Side-chain swaps in a minibinder against RecR

The target is recombination protein RecR from Cyanophyceae.

Target sequence: MGLCQVCFHLSATPVCEICANVNRERTTICVVADSRDVIALEKTREFSGLYHVLGGVISPMDGIGPEQLNIQSLVKRVSSQKMEEVIIAISPSIEGETTTLYVGHLLKPFTTVTRIAFGLPMGGDLEYADEVTLARALEGRRELD

Starting binder sequence: ISKRELKKLLKKLLRIFKKRGGGKDPKREFAIAILEFMIKALDDADDDNERIKKKILAIIIFLLFWVSQ

Folding the sequences together gives this model.
């Protein structure tokens, strides 16, 4: 068991089952902080695109800068391919918002960047939200200014 | 630092970044967005929430360093 070499989701294979599935919408990427968030969003059965797992959030207080996350690989992935949309699905804590805006800044030259609409309490994790709440958040996504 | 003092700092920084309008500088627009979010987050926090104040201060330092690059 390791990390997918494309999206960094937990995988038994070098390329995970999601990235390998040709039937997925391959021009849409949903960016999440953690593999547990991939599992939560897959349970909604409302998303048919691909994922990218950052491995955390920018947290200067904890010594975690952008260079320690899978952000540059995301920029390379998006800039080297014709992506129609990147959806940022990171909980809107202070660190999560910082990460969302930072990633959005880097990706806007290449693609349309959207973010999910949250009805979750500030600081909540996607892993702990029920499937209906996550599905509604995806449906309510809007363009990142 | 008190919640009031930190909010004054955030608003001062916001005015500095907004000076000469919301131009075409993506780093300035990013800084404005984070500062506005942190003001809202601070308003929603309890007055004695020392952890959120520390997070905000650390992000301010990160922001100022990053924008200067």
């Amino acid at each position: 068991m390791g990390l997918c070499q494309v999206c960094f989701h937990l995988s038994a294979t070098p390329v995970c089952e999601i990235c390998a599935n040709v039937n997925r919408e391959r021009t849409t990427i949903c960016v999440v902080a953690d593999s547990r968030d991939v599992i939560a969003l897959e349970k909604t059965r409302e998303f048919s695109g691909l994922y990218h797992v950052l491995g955390g959030v920018i947290s200067p207080m904890d010594g975690i800068g952008p260079e320690q996350l899978n952000i540059q690989s995301l920029v390379k992935r998006v800039s080297s391919q014709k992506m129609e949309e990147v959806i940022i699905a990171i909980s809107p804590s202070i660190e999560g918002e910082t990460t969302t805006l930072y990633v959005g800044h880097l990706l806007k030259p290449f693609t349309t960047v959207t973010r999910i609409a949250f009805g979750l309490p500030m600081g909540g994790d996607l892993e702990y939200a029920d499937e209906v709440t996550l599905a509604r958040a995806l449906e309510g996504r809007r363009e990142l200014d | 630092i008190s919640k009031r003092e930190l909010k004054k700092l955030l608003k001062k920084l916001l005015r500095i970044f907004k000076k000469r309008g919301g131009g075409k500088d993506p780093k300035r627009e990013f800084a404005i967005a984070i500062l506005e979010f942190m003001i809202k987050a601070l308003d929603d926090a309890d007055d004695d929430n020392e952890r959120i104040k520390k997070k905000i201060l650390a992000i301010i330092i990160f922001l100022l360093f990053w924008v200067s690059q």

All structures and binding outcomes here are computed predictions, not measurements.

Design 1. The starting binder is the first incumbent. Its A41, in helix 2, rests against target I94, while its K54, in helix 3, only grazes target M61. Could A41I with K54R weaken the interaction? Prediction: Yes, it likely does. Both new side chains keep the old contacts, but binder F37 loses target M122 and binder M38 loses target I94. Added bulk may shift helix 2, though neither swap is tested alone.

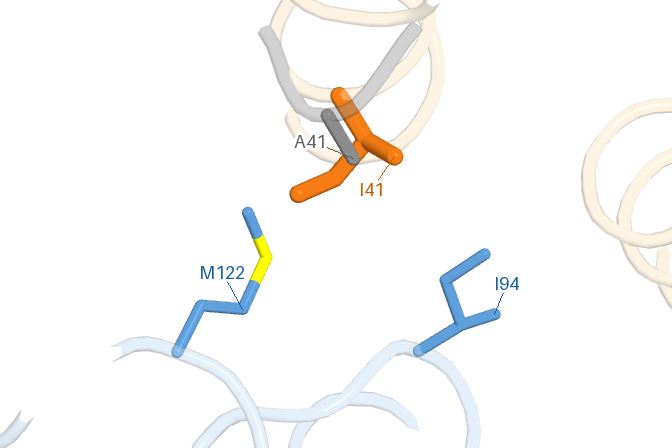
A41I beside target I94 and M122, with the old side chain gray, the new one orange and target residues blue. These views use one predicted model apiece and draw its polar contacts as dashes; the discussion ignores those that don't recur across predictions.

Design 2. Binder F62, in helix 3, packs against target P60, P66 and Y102. Does F62L sacrifice binding strength? Prediction: Yes, a great deal. No reliable bound arrangement emerges. Leucine is hydrophobic too, but probably cannot replace a flat ring lying among two prolines and a tyrosine.

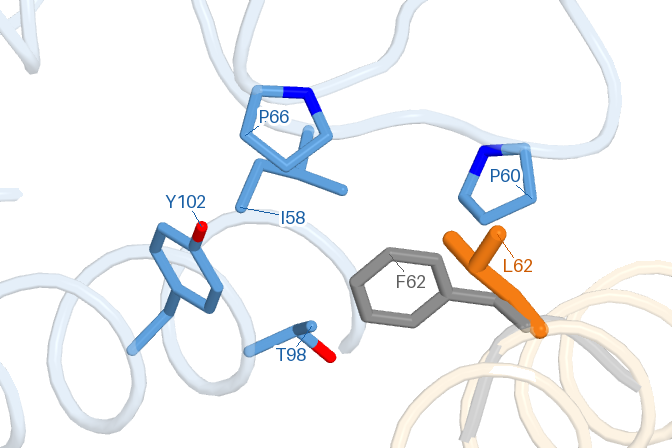
F62L, overlaid on the incumbent's pose, with target P60, P66 and Y102.

Design 3. Binder F37, in helix 2, touches target S93, I94, E97 and M122. If F37H were the only difference from the incumbent, would binding remain the same? Prediction: No, it would decrease. Histidine keeps only I94 and E97. The smaller, more polar ring may suit this spot less well.

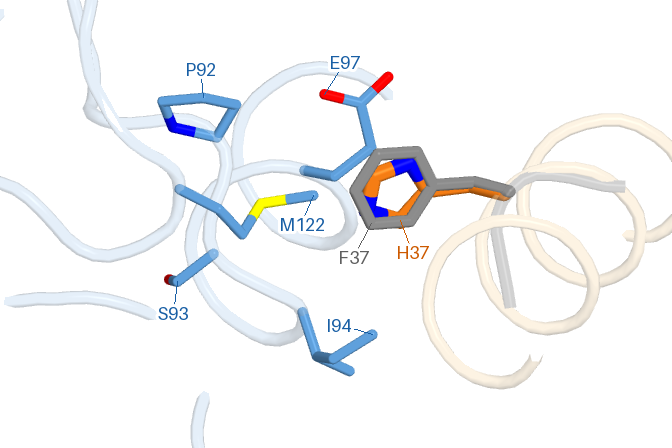
F37H with target S93, I94, E97 and M122.

Design 4. Is binding gained or reduced with F62M, which replaces the binder ring that meets target P60, P66 and Y102? Prediction: Greatly reduced. Methionine touches target I58 and P60 but misses P66 and Y102, and binder I34 and F37 also lose contacts. A flexible chain seems a poor substitute for the broad ring.

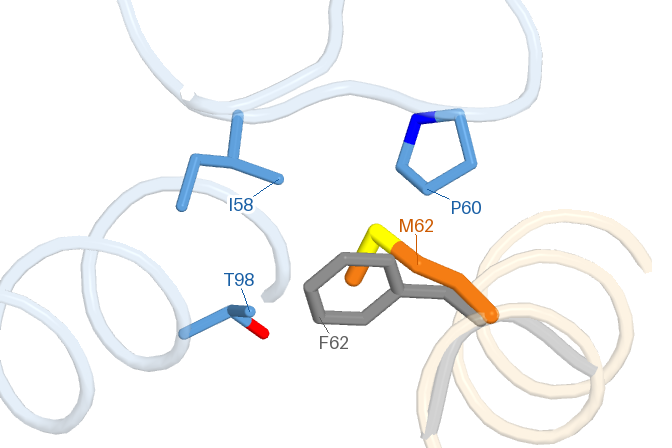
F62M with target I58, P60 and T98, the old binder overlaid on the new pose.

Design 5. F37A trims the binder's contact with target S93, I94, E97 and M122 down to a methyl group. Could this weaken the interaction? Prediction: Yes, it likely does. Alanine reaches only E97, and binder F62 slips off target Y102, so the cost may extend to the neighboring helix.

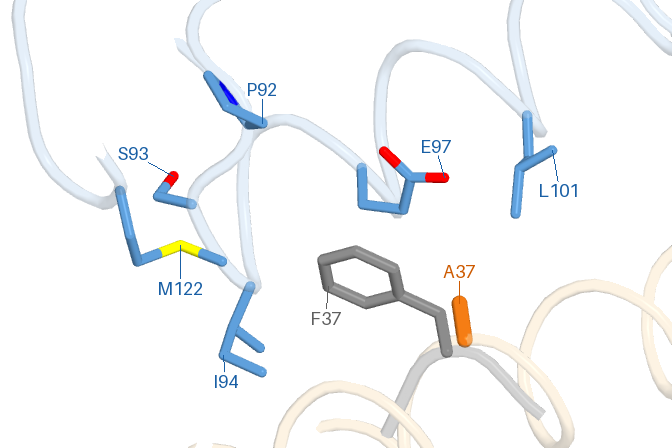
F37A with target S93, I94, E97 and M122.

Design 6. F37T puts a small, branched, polar side chain in place of the same binder ring, next to target S93, I94, E97 and M122. Does it sacrifice binding strength? Prediction: No, strength is roughly preserved, and the incumbent stays. Threonine touches only E97, just as alanine does, so the contacts do not explain why it fares better. A ring is apparently not essential here in this binder.

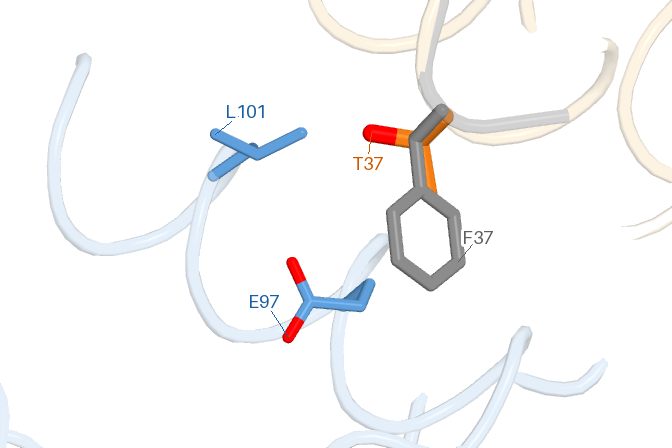
F37T with target E97 and L101, the old binder overlaid on the new pose.

Design 7. In binder helix 2, I34 lies against target T98 and L101, one turn from F37 and its contacts around target I94 and E97. If I34A and F37A were the only differences from the incumbent, would binding remain the same? Prediction: No, it would fall sharply. The model cannot place the binder with confidence. F37A alone costs less, which suggests that I34 supplies useful hydrophobic packing, at least when the ring is gone.

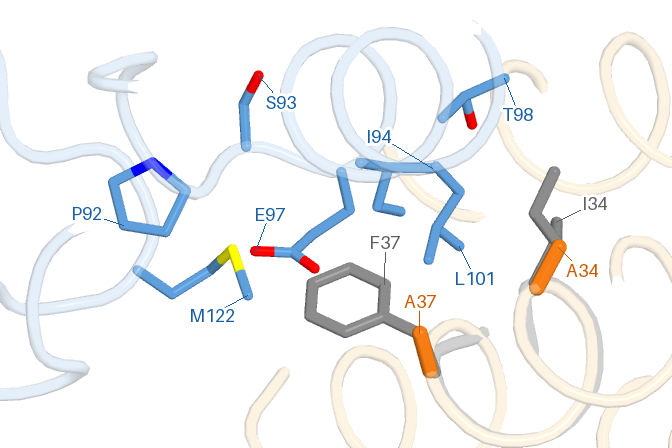
I34A and F37A with target I94, E97, T98 and L101.

Design 8. Binder I56, in helix 3, is one of several side chains around target I94. Is binding gained or reduced with I56F? Prediction: Reduced. Phenylalanine still meets I94, but binder A41 and I52 no longer do, and binder A33 loses target L101. The larger ring may crowd its neighbors off the target.

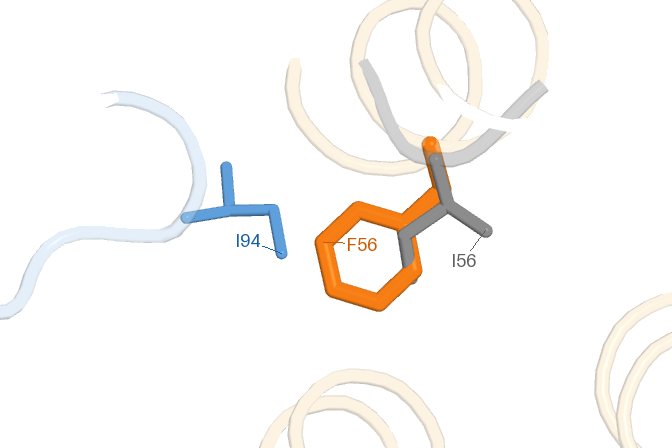
I56F with target I94.

Design 9. In binder helix 2, P26 sits against target H105 and A33 against target L101. Could P26Y with A33I weaken the interaction? Prediction: Yes, probably by a wide margin. Tyrosine scarcely reaches H105, while isoleucine keeps L101. Binder A41 loses target I94, and binder R51 loses target M61. Larger side chains may disturb the close fit, but the cost cannot be assigned to either swap.

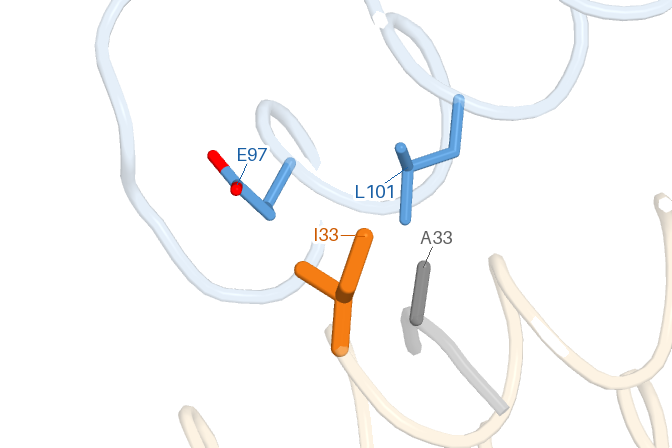
A33I with target E97 and L101.

Design 10. In binder helix 3, K54 brushes target M61, and A58 nestles against target P60 and M61. Do K54Q and A58K together sacrifice binding strength? Prediction: Yes, severely. No dependable pose is found. A long, charged lysine plausibly fits badly where a methyl group met two nonpolar residues, although K54Q may contribute.

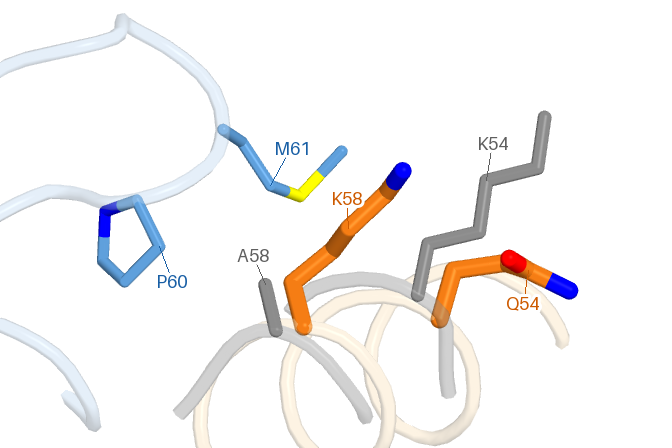
A58K and K54Q with target P60 and M61.

Design 11. F62Y adds a hydroxyl to the binder ring that touches target P60, P66 and Y102. If this were the only difference from the incumbent, would binding remain the same? Prediction: No, it would drop steeply. Tyrosine keeps both prolines but loses Y102, and binder M38, A41 and I56 all lose target I94. Being aromatic seems insufficient, perhaps because the site has no room or partner for a polar tip.

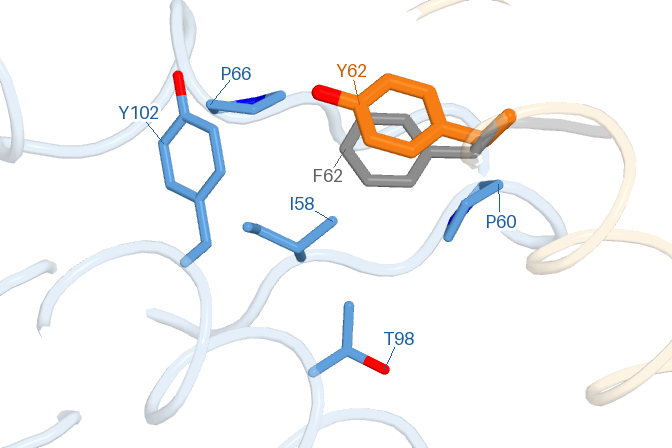
F62Y with target P60, P66 and Y102.

Design 12. Binder W66, near the end of helix 3, leans on target Y102 and H105. Is binding gained or reduced with W66Y? Prediction: Gained, by a large margin, and this design becomes the incumbent. Tyrosine keeps both contacts and adds a hydrogen bond to H105, which binder F30 now touches too. Pairing a ring with a polar group that suits histidine probably explains the gain. It comes even though binder F37 loses target S93 and M122, and binder M38 loses target I94.

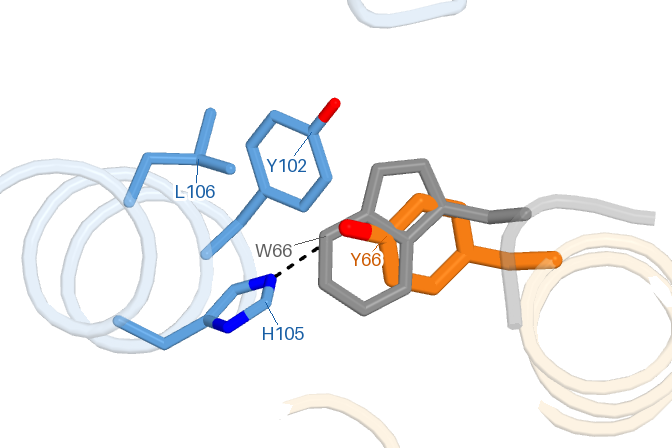
W66Y with target Y102, H105 and L106.

Design 13. In the incumbent, which now carries Y66, binder F37 touches target I94 and E97. Could F37A weaken the interaction here? Prediction: Yes, very markedly. No trustworthy complex is obtained. Alanine is unfavorable in both backgrounds, possibly because it leaves too little side chain here, though threonine's earlier result shows that size is not the whole explanation.

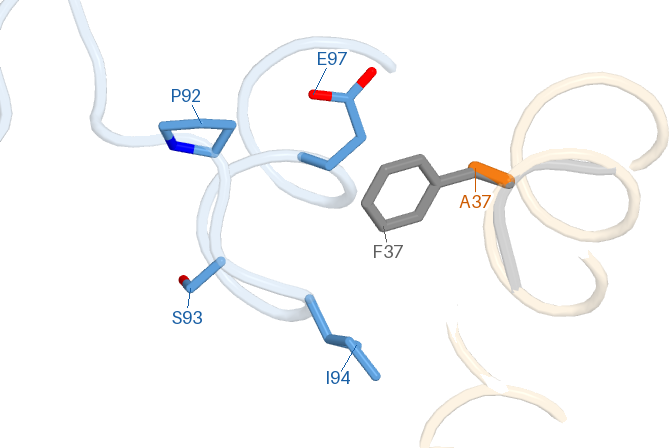
F37A, overlaid on the incumbent's pose, with target I94 and E97.

Design 14. Binder A33 presents its methyl group to target L101. Does A33V sacrifice binding strength? Prediction: Yes, heavily. Valine still touches L101, but binder F62 loses target Y102 and binder Y66 loses its packing against target H105. Together with the design containing A33I, this suggests a tight approach where a branched side chain pushes the binder out of position.

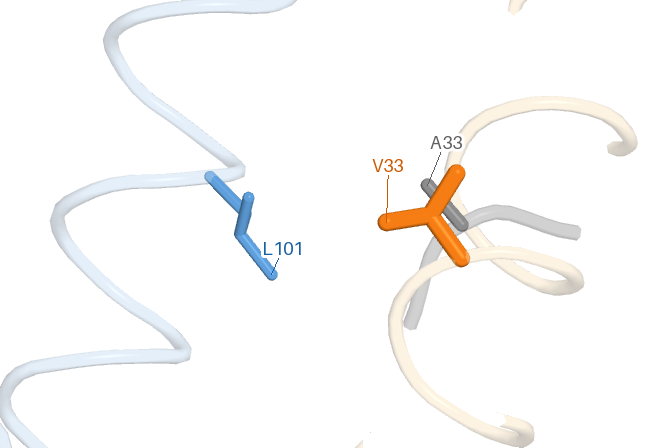
A33V with target L101.

Design 15. In binder helix 3, I52 contacts target I94, and F62 contacts target P60, P66 and Y102. If I52K and F62N were the only differences from the incumbent, would binding remain the same? Prediction: No, it would decrease greatly. The binder's placement becomes uncertain. Both swaps put polar groups against largely nonpolar surface. Given the other results at position 62, F62N could be enough, so little is learned about I52K.

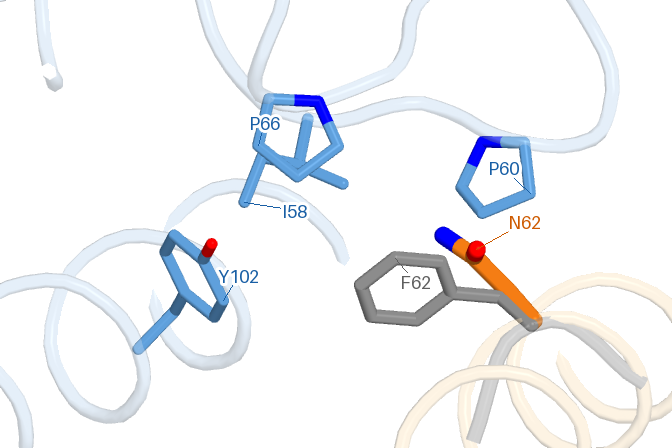
F62N, overlaid on the incumbent's pose, with target P60, P66 and Y102.

Design 16. Binder F37 meets target I94 and E97, while binder Y66 packs against target Y102 and H105 and hydrogen-bonds to the histidine. Is binding gained or reduced with F37S and Y66L? Prediction: Much reduced. Serine only skims target E97 and L101, and leucine keeps Y102 alone. New contacts from binder M38 to target I94 and from binder F62 to target I58 do not compensate. Losing the hydrogen bond probably matters, but the swaps are not separated.

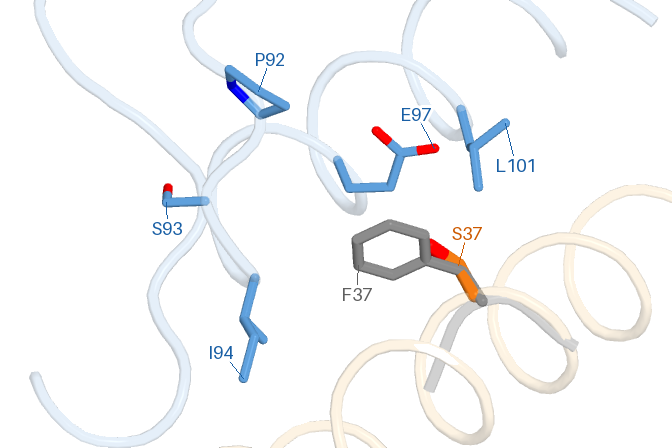
F37S with target I94, E97 and L101.

Design 17. Binder I34 touches target T98 and L101. Binder K55, in helix 3, lies against target M61 and forms a salt bridge with target E95. Could I34M with K55P weaken the interaction? Prediction: Yes, it likely does. Methionine keeps both contacts and adds target E97, while proline touches target M61 and I94 without the salt bridge. Binder A33 and R51 also lose contacts. The missing charge and proline's strain on a helix are plausible causes, though I34M may share responsibility.

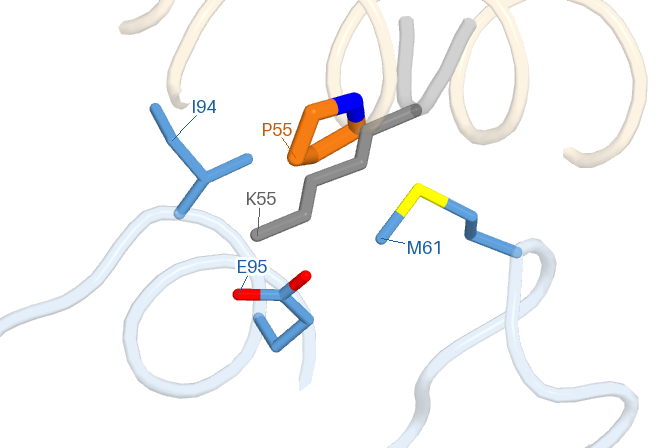
K55P with target M61, I94 and E95.

Design 18. Binder M38, in helix 2, has no lasting contact with the target in the incumbent, while binder I59, in helix 3, touches target P60 and I94. Do M38L and I59V sacrifice binding strength? Prediction: No, strength improves, and this design becomes the incumbent. Leucine also stays off the target, and valine keeps only P60. Binder K55 now reaches target I94, and the backbone of binder P26 hydrogen-bonds to target H105. The helices may settle into a better fit, but neither swap can be credited alone.

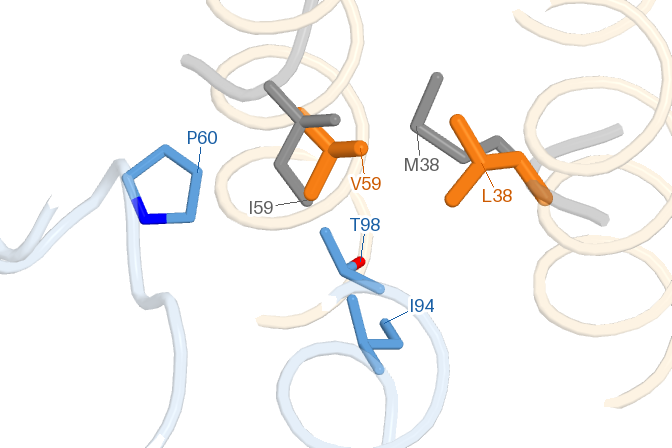
I59V and M38L with target P60, I94 and T98.

Design 18 is the best overall, carrying M38L, I59V and W66Y. It has a confidently modelled interface and is predicted to bind far better than the starting binder.

Final binder sequence: ISKRELKKLLKKLLRIFKKRGGGKDPKREFAIAILEFLIKALDDADDDNERIKKKILAVIIFLLFYVSQ

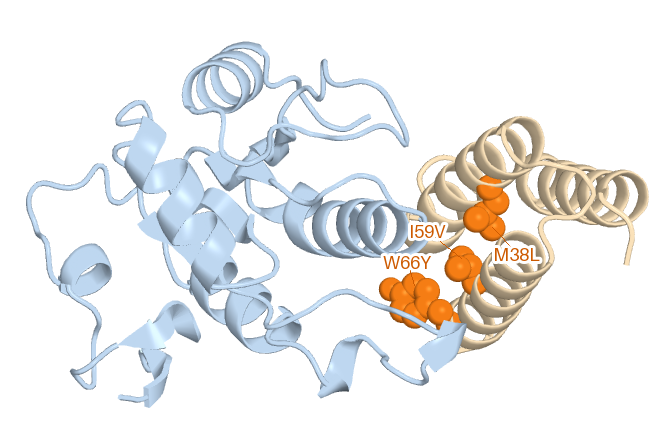
The final complex, with the target pale blue, the binder pale orange and side chains that differ from the start as orange spheres.

The predictions favor a closely fitted, mostly hydrophobic face on binder helices 2 and 3. Position 62 is best left as phenylalanine, against target P60, P66, T98 and Y102, since every design replacing it fares far worse. Position 66 favors tyrosine, which packs against target Y102 and H105 and hydrogen-bonds to the latter. Binder F30 and I34 cover the surface around target L101, and the backbone of binder P26 offers H105 another hydrogen bond.

Binder position 33 favors alanine beside target L101. With less certainty, because the evidence comes from paired swaps, the predictions also favor alanine at 58, lysine at 55 for target E95, and leucine at 38 together with valine at 59. Binder I52 and F37 pack against target I94, although threonine is tolerated at 37 in the starting binder.

The predictions argue against branched side chains at binder position 33, a bulky ring at 56, alanine or histidine at 37, and even an added hydroxyl at 62. On this target, a good fit appears to matter more than added bulk.